# Mutating a nanobody against a siderophore-interacting protein

The target was a Bacteroidota protein containing a siderophore-interacting protein C-terminal domain.

Target sequence: MVGPKEKRISIFEKIITKTATIANVRPWNSGNISEVDLHLPQVDFSKWNKTPVIKCRTSAMHYTDYTPSMWDNNEHICTLYIDTSHSGKGSEWVKEIKENDTLNYIHIDFENHYPVEDKQLVFLGDQTAIGHFCALQQLASTNAKINGYICFNNQQTAEGFTKNCPWLPLETLTGYEETNQKTAQLLEQLEDKENCIFYIVGYAKMVVSIRKYLKSQGIAGEQIKSKGFWH

Starting nanobody: QVQLVESGGGMVQPGGSLRLSCAASGFSLFRHYMSWVRRAPGKGPEWVSTILEAFKIISYADSVKGRFTISRDNAKNTLYLQMNSLKPEDTALYYCARSVKADDIDSFDHWGQGTQVTVSS

Here is the predicted structure of the unmutated complex.
Amino acid sequence: MVGPKEKRISIFEKIITKTATIANVRPWNSGNISEVDLHLPQVDFSKWNKTPVIKCRTSAMHYTDYTPSMWDNNEHICTLYIDTSHSGKGSEWVKEIKENDTLNYIHIDFENHYPVEDKQLVFLGDQTAIGHFCALQQLASTNAKINGYICFNNQQTAEGFTKNCPWLPLETLTGYEETNQKTAQLLEQLEDKENCIFYIVGYAKMVVSIRKYLKSQGIAGEQIKSKGFWH
Amino acid sequence: QVQLVESGGGMVQPGGSLRLSCAASGFSLFRHYMSWVRRAPGKGPEWVSTILEAFKIISYADSVKGRFTISRDNAKNTLYLQMNSLKPEDTALYYCARSVKADDIDSFDHWGQGTQVTVSS
Repeated sequence: MVGPKEKRISIFEKIITKTATIANVRPWNSGNISEVDLHLPQVDFSKWNKTPVIKCRTSAMHYTDYTPSMWDNNEHICTLYIDTSHSGKGSEWVKEIKENDTLNYIHIDFENHYPVEDKQLVFLGDQTAIGHFCALQQLASTNAKINGYICFNNQQTAEGFTKNCPWLPLETLTGYEETNQKTAQLLEQLEDKENCIFYIVGYAKMVVSIRKYLKSQGIAGEQIKSKGFWH
Repeated sequence: QVQLVESGGGMVQPGGSLRLSCAASGFSLFRHYMSWVRRAPGKGPEWVSTILEAFKIISYADSVKGRFTISRDNAKNTLYLQMNSLKPEDTALYYCARSVKADDIDSFDHWGQGTQVTVSS
């Protein structure tokens, strides 16, 4: 009896990639997010002191960046939060993978994003930022002060976030239309604007808009850490 | 093989203290929701406390806040429940339980056998 065929990978891709194993796949009951556990036995997670970025093969010659979080150096497992709301290689890949499948990846890099001791950490993003914010929280101290908001395409995914990520104390928004108004409200509630770090992650136009607004309100550039994940 | 083994129960007078232990094997405590759940005689299970170390989440039932402290020792892969100012109503069989998600009670997938705590004069 012949087992399932391994998905074909070119000789070129074998040379430039490393392997991981899919340890688990958990689609949310509400909303368009799937959690994917990766087993990375050759990776030393103790060196992860900034937000990691793993470039994963989602189909032949197609690679997608994800931010792993919830990494555990004892089991060598970490978790990806994958947005499945769009038609594309990443969304289709997640629907087809299962436990014990091989995942090829190129490299693990790091964003220069990390929590800063004794500062208010403000997370501003959309549903593609879930993993990034979980990684920042994992790096943060037990006493870290975290607030902010996160934008979703629809109410079902926002409800899924509240149920699946209760550790992120972020207000949920639908769409991007209210981001500057919500940012203004957050700024008025802060006790000390100069003692904050703002992390702006997600849709590139949202990131640019929020960053521009914060600067117009006197927030210094070194207080803003931003990354556009998609256009 | 996932295994959870509780210990440290016993008889204690009101106002006394006990420390419960839960030795875990077959998985790391770090990335799982770990809870203490108790069952008093003739009653159903009552959630007591939960920890998720990866995200530094700790929570307690209102009935035990300020008296009980959940913690762990990573080197021993062991979960603890420090119980102070014990009351007769804390008398119960105490279980250590694991879950994958915190979003409903049915997500507990592994339980220990329990350890008995009896608070009486």

Residues are numbered sequentially along each chain, not by an antibody scheme. All structures and effects on binding were computed by a predictive model, and none was measured.

The starting nanobody met the target with all three of its binding loops. CDR1 faced an acidic patch formed by target Asp37, Asp72 and Glu75. CDR2 lay against a largely nonpolar surface around target Met70, Cys134 and Trp167, and reached the stretch from Gln138 to Thr142. CDR3 approached target Arg26, Glu35, Lys163 and Asn164. Each variant was made from, and compared with, the best design so far, called the parent sequence.

## K56H/D103Q

Lys56 in CDR2 hydrogen-bonded to the backbone of target Gln138 and Ala140 and lay along Ala140, Ser141 and Thr142. Asp103 in CDR3 only grazed target Lys163. With histidine and glutamine in their places, predicted affinity was essentially unchanged, and the parent sequence was kept.

His56 retained only the bond to Gln138, Gln103 made no lasting contact, and nanobody Tyr33 left target Trp167. Some of the lysine's contacts therefore appeared dispensable.

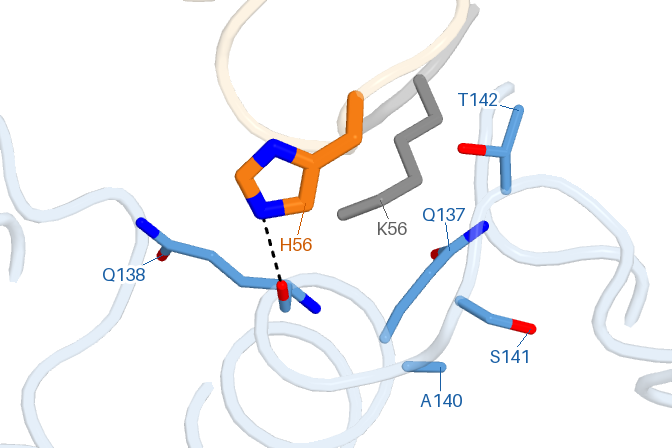
K56H beside target Gln137, Gln138 and Ala140 to Thr142, with the old side chain in gray, the new one in orange and target residues in blue. The close-ups each come from a single predicted structure, whose polar contacts are dashed; the discussion ignores those that don't recur across predictions.

## S28D/L52Y/K56S

Ser28 in CDR1 formed hydrogen bonds with target Asp72 and Glu75. In CDR2, Leu52 rested on target Trp167 and Lys56 held the target backbone. The triple mutation was computed to be strongly unfavorable.

The variant could not be placed reliably on the target. An aspartate beside two carboxylates may have been repelled, and tyrosine may have crowded Trp167, but the three effects could not be separated.

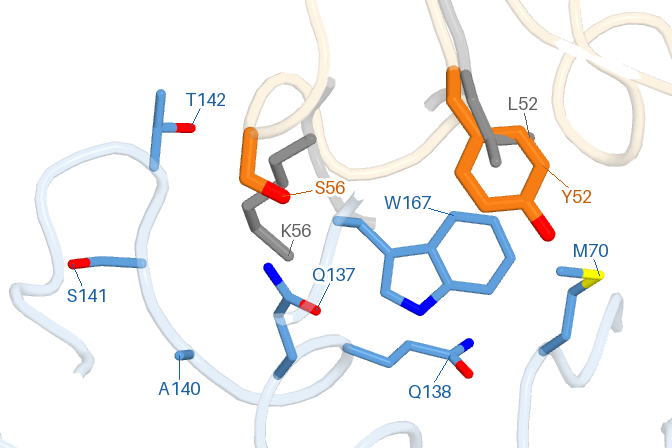
K56S and L52Y, overlaid on the parent's pose, near target Met70, Gln138, Thr142 and Trp167.

## Y33F

Tyr33 in CDR1 lay against target Trp167, and this mutation removed only its hydroxyl group. Predicted affinity was higher, and Y33F entered the parent sequence.

Phe33 kept the tryptophan contact. Elsewhere, nanobody Phe30 gained a contact with target Trp71, while Ser28 lost its hold on target Glu75 and Arg31 its packing against target Asp72. The hydroxyl had shown no hydrogen bond to the target, so removing it plausibly made the ring less costly to bury.

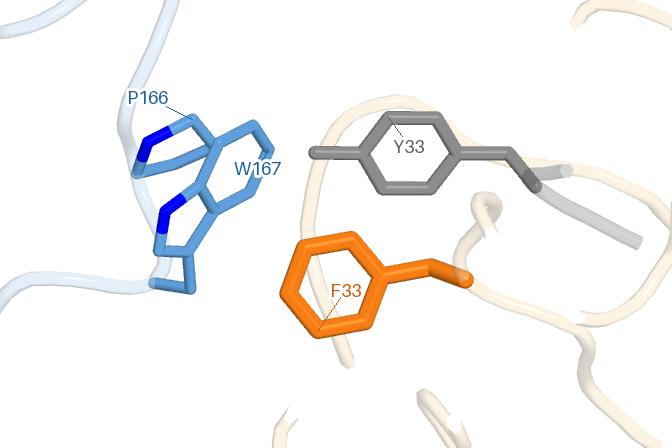
Y33F with target Pro166 and Trp167.

## A54V/V100W/D103P

Ala54 in CDR2 just reached target Gln138. In CDR3, Val100 brushed target Lys163 and Pro166, and Asp103 had no consistent partner. The modelled interface improved, and all three mutations were carried forward.

Val54 packed against target Met70 and Gln138. Trp100 lay against target Arg26 and Met70 and hydrogen-bonded to Glu35, while Pro103 stayed clear of the target. In CDR1, Ser28 and Arg31 recovered packing contacts, and Phe30 left target Trp71. Fuller burial of Met70 was a likely source of the gain, although proline might also have stiffened CDR3, and no single mutation could be credited.

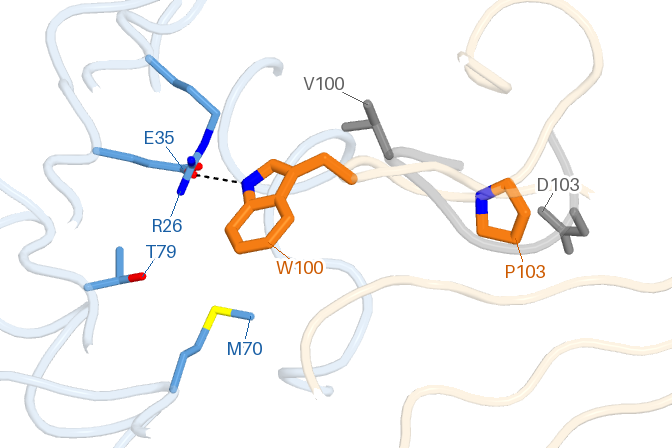
V100W and D103P, with the earlier nanobody overlaid on the new pose, near target Arg26, Glu35, Met70 and Thr79.

## K56L

Nanobody Lys56 still bonded to the backbone of target Gln138 and Ala140 and touched Thr142. With leucine there, predicted affinity was lower.

Leu56 preserved the Thr142 contact but neither hydrogen bond, and nanobody Trp100 lost target Glu35 and Met70. Since histidine had kept one bond in a variant that broke even, the position seemed to need a hydrogen-bond donor more than lysine itself.

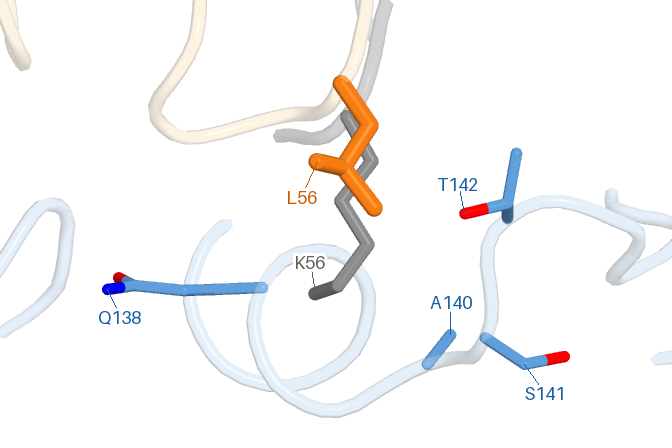
K56L with target Gln138, Ala140, Ser141 and Thr142.

## F55S

Phe55 in CDR2 nestled among target Met70, Cys134, Gln137, Gln138 and Trp167. Its replacement by serine was computed to be unfavorable.

Ser55 touched Trp167 and made a backbone hydrogen bond with Gln137. Nanobody Lys56 gained contacts with target Gln137 and Ser141, but Trp100 again lost target Glu35 and Met70. The added polar contacts probably could not make up for the nonpolar surface that the ring had buried.

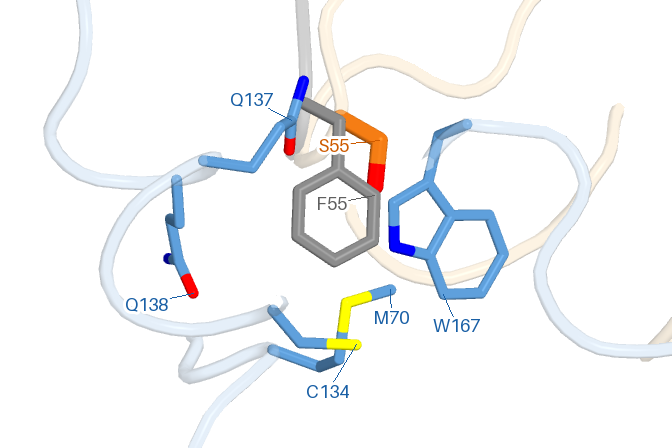
F55S among target Met70, Cys134, Gln137, Gln138 and Trp167.

## V54N

Nanobody Val54 sat against target Met70 and Gln138. When it became asparagine, the modelled interface deteriorated sharply.

No dependable binding geometry emerged, so the cause could only be inferred. Alanine and valine had both been accommodated, which suggested that a polar amide was costly to bury beside the methionine.

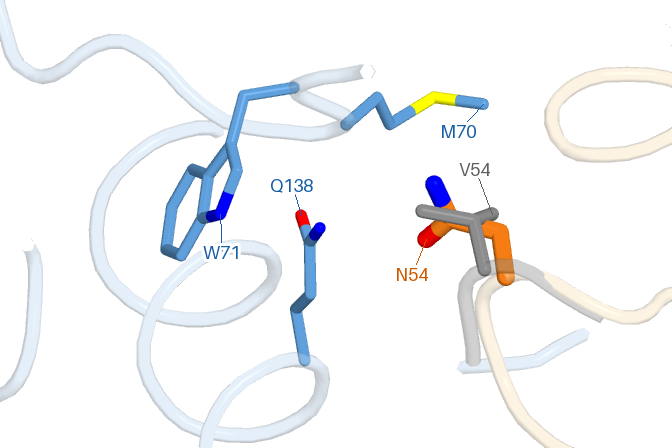
V54N near target Met70, Trp71 and Gln138.

## R31Y/I57R/K101T

Arg31 in CDR1, although close to the like charge of target Arg26, formed a salt bridge with Asp37, hydrogen-bonded to Thr79 and the Met70 backbone, and touched Asp72 and Ile77. Ile57 in CDR2 rested on target Trp167, and Lys101 in CDR3 on target Asn164. The variant's predicted affinity was much lower.

Tyr31 engaged only Met70, while Arg57 and Thr101 made glancing contacts. Nanobody Ser28 also lost target Asp72 and Glu75, and Val54 lost target Gln138. Removing the arginine's polar network was a plausible cause, but so was placing a charge beside Trp167.

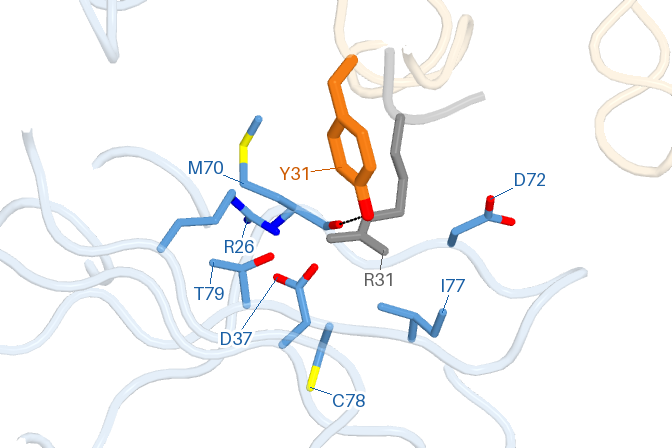
R31Y with target Arg26, Asp37, Met70, Asp72, Ile77 and Thr79.

## F55W

Nanobody Phe55, in its pocket of target Met70, Cys134, Gln137, Gln138 and Trp167, was exchanged for tryptophan. The mutation was computed to be highly unfavorable.

Trp55 touched the same residues, and the only contact lost was between nanobody Ala102 and target Pro166. The contacts did not explain so large an effect, though the bigger ring may have strained the fit.

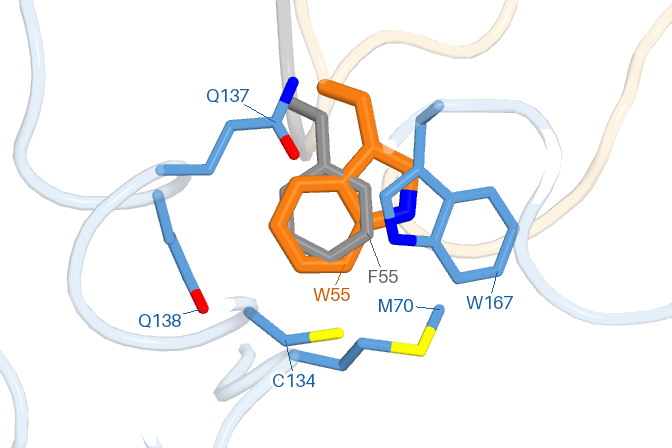
F55W among target Met70, Cys134, Gln137, Gln138 and Trp167.

## F30N/I57P

Phe30 in CDR1 leaned on target Asp72, and Ile57 in CDR2 on target Trp167. With asparagine and proline substituted, the modelled interface deteriorated.

Asn30 hydrogen-bonded to Asp72, but Pro57 had no stable contact. Nanobody Trp100 lost its bond to target Glu35, and Ala102 left target Pro166. Proline may have uncovered Trp167 or distorted CDR2, although a cost from F30N could not be excluded.

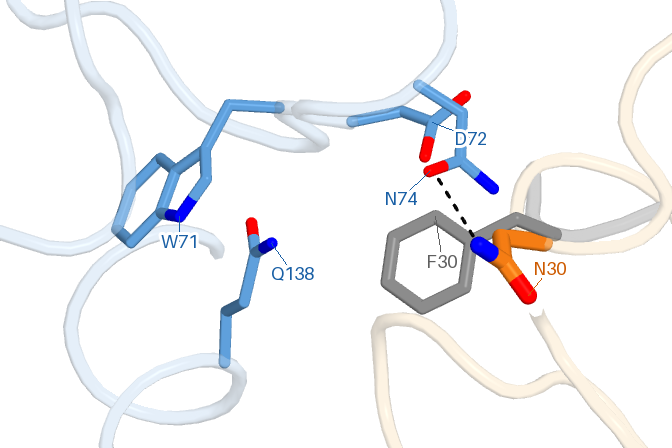
F30N near target Trp71, Asp72, Asn74 and Gln138.

## S28N/K56L

Nanobody Ser28 hydrogen-bonded to target Asp72 and touched Glu75, while Lys56 bonded to the backbone of target Gln138 and Ala140. Predicted affinity was lower for the double mutant.

Asn28 traded the Asp72 bond for bonds with Glu75, and nanobody Arg31 lost target Ile77. Leu56 touched only target Thr142, and Trp100 suffered the same losses as with K56L alone. That mutation could thus account for the decline, which S28N did not reverse.

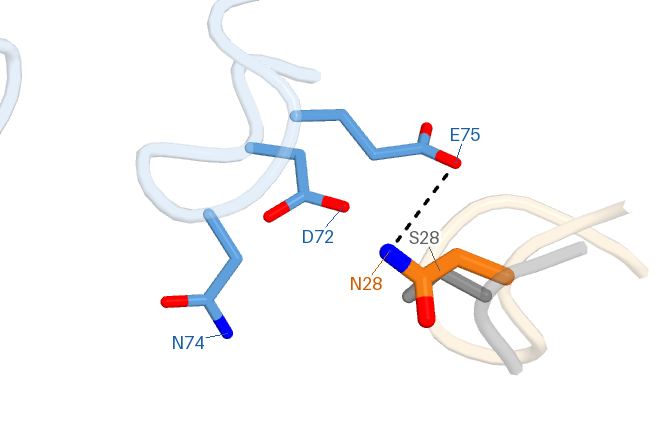
S28N with target Asp72, Asn74 and Glu75.

## V54W/A102T

Nanobody Val54 contacted target Met70 and Gln138. Ala102 in CDR3 shared a backbone-to-backbone hydrogen bond with target Lys163 and lay against Pro166. Mutating both gave a far lower predicted affinity.

The variant's position on the target was uncertain. Either larger side chain could have clashed in a closely fitted spot.

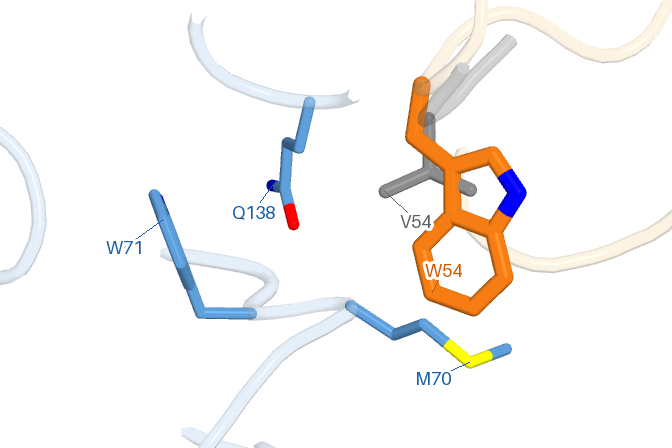
V54W near target Met70, Trp71 and Gln138.

## H32Y/S107E

Neither His32 in CDR1 nor Ser107 in CDR3 was in regular contact with the target. On their mutation to tyrosine and glutamate, the modelled interface improved, and the variant became the parent sequence.

Glu107 formed a salt bridge with target Lys163. Tyr32 found no steady partner, and nanobody Arg31 lost its bond to the backbone of target Met70. The new charge pair was the simplest explanation, although Tyr32 might have helped indirectly by shaping its loop.

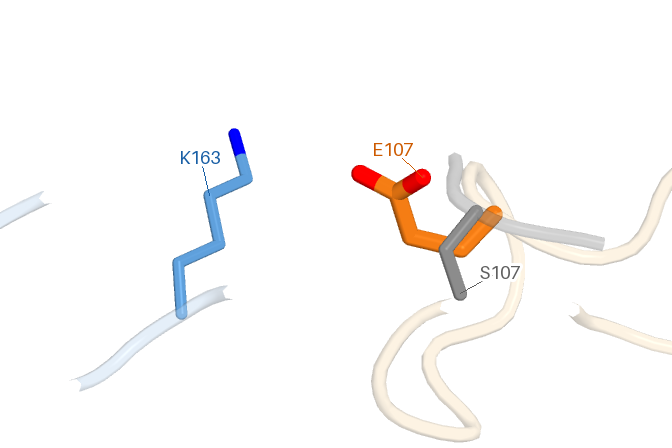
S107E with target Lys163.

## F30K/R31K/F55Y

Nanobody Phe30 touched target Asp72. Arg31 paired with target Asp37, bonded to Thr79 and lay against Met70, Asp72 and Ile77, while Phe55 filled the pocket beside target Cys134. Together, the three mutations were computed to be very unfavorable, and the parent sequence was retained.

No trustworthy model of the complex was obtained. Lysine keeps arginine's charge but not its hydrogen-bonding geometry, and tyrosine would bring a hydroxyl into a largely nonpolar pocket. Either difference, or the loss of Phe30, might have been responsible.

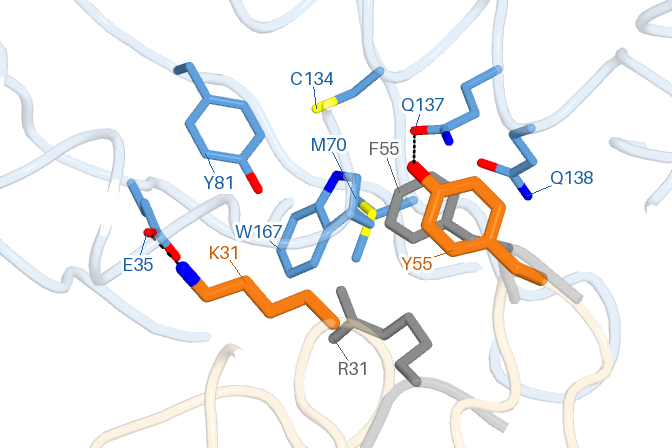
F55Y and R31K with target Glu35, Met70, Tyr81, Cys134, Gln138 and Trp167.

## The resulting design

The best design carried Y33F, A54V/V100W/D103P and H32Y/S107E. Its predicted affinity was much higher than that of the starting nanobody, and its interface was modelled with moderate confidence.

Final nanobody: QVQLVESGGGMVQPGGSLRLSCAASGFSLFRYFMSWVRRAPGKGPEWVSTILEVFKIISYADSVKGRFTISRDNAKNTLYLQMNSLKPEDTALYYCARSWKAPDIDEFDHWGQGTQVTVSS

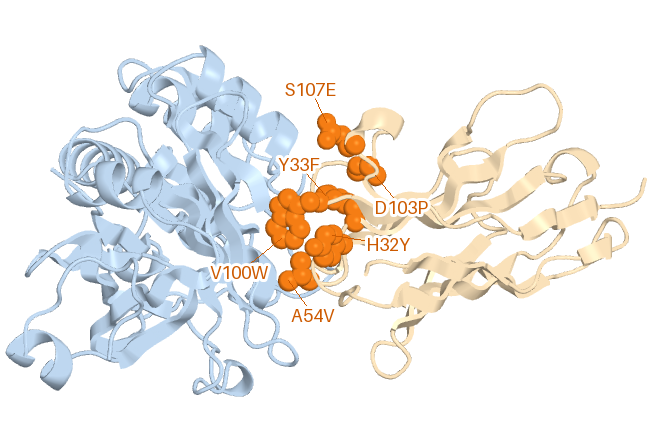
The final complex, with the target in pale blue, the nanobody in pale orange and side chains that differ from the start as orange spheres.

## What the predictions favored

The predictions favored a closely fitted nonpolar core. Nanobody Phe55 occupied the pocket lined by target Met70, Cys134 and Trp167, while Phe33, Leu52 and Ile57 surrounded that tryptophan. A small nonpolar residue at position 54 and a broad ring at 100 covered the methionine.

Around the core, they favored complementary polar groups: Arg31 for target Asp37 and Thr79, Ser28 for target Asp72, a hydrogen-bond donor at 56 for the target backbone near Gln138, and probably an acid at 107 for target Lys163.

The clearest changes to avoid were a much smaller or a larger side chain at 55, a polar amide at 54 and loss of the donor at 56. Bulk at 54, an acid at 28 and replacement of Arg31 or Ile57 were also suspect, but were tested only alongside other mutations.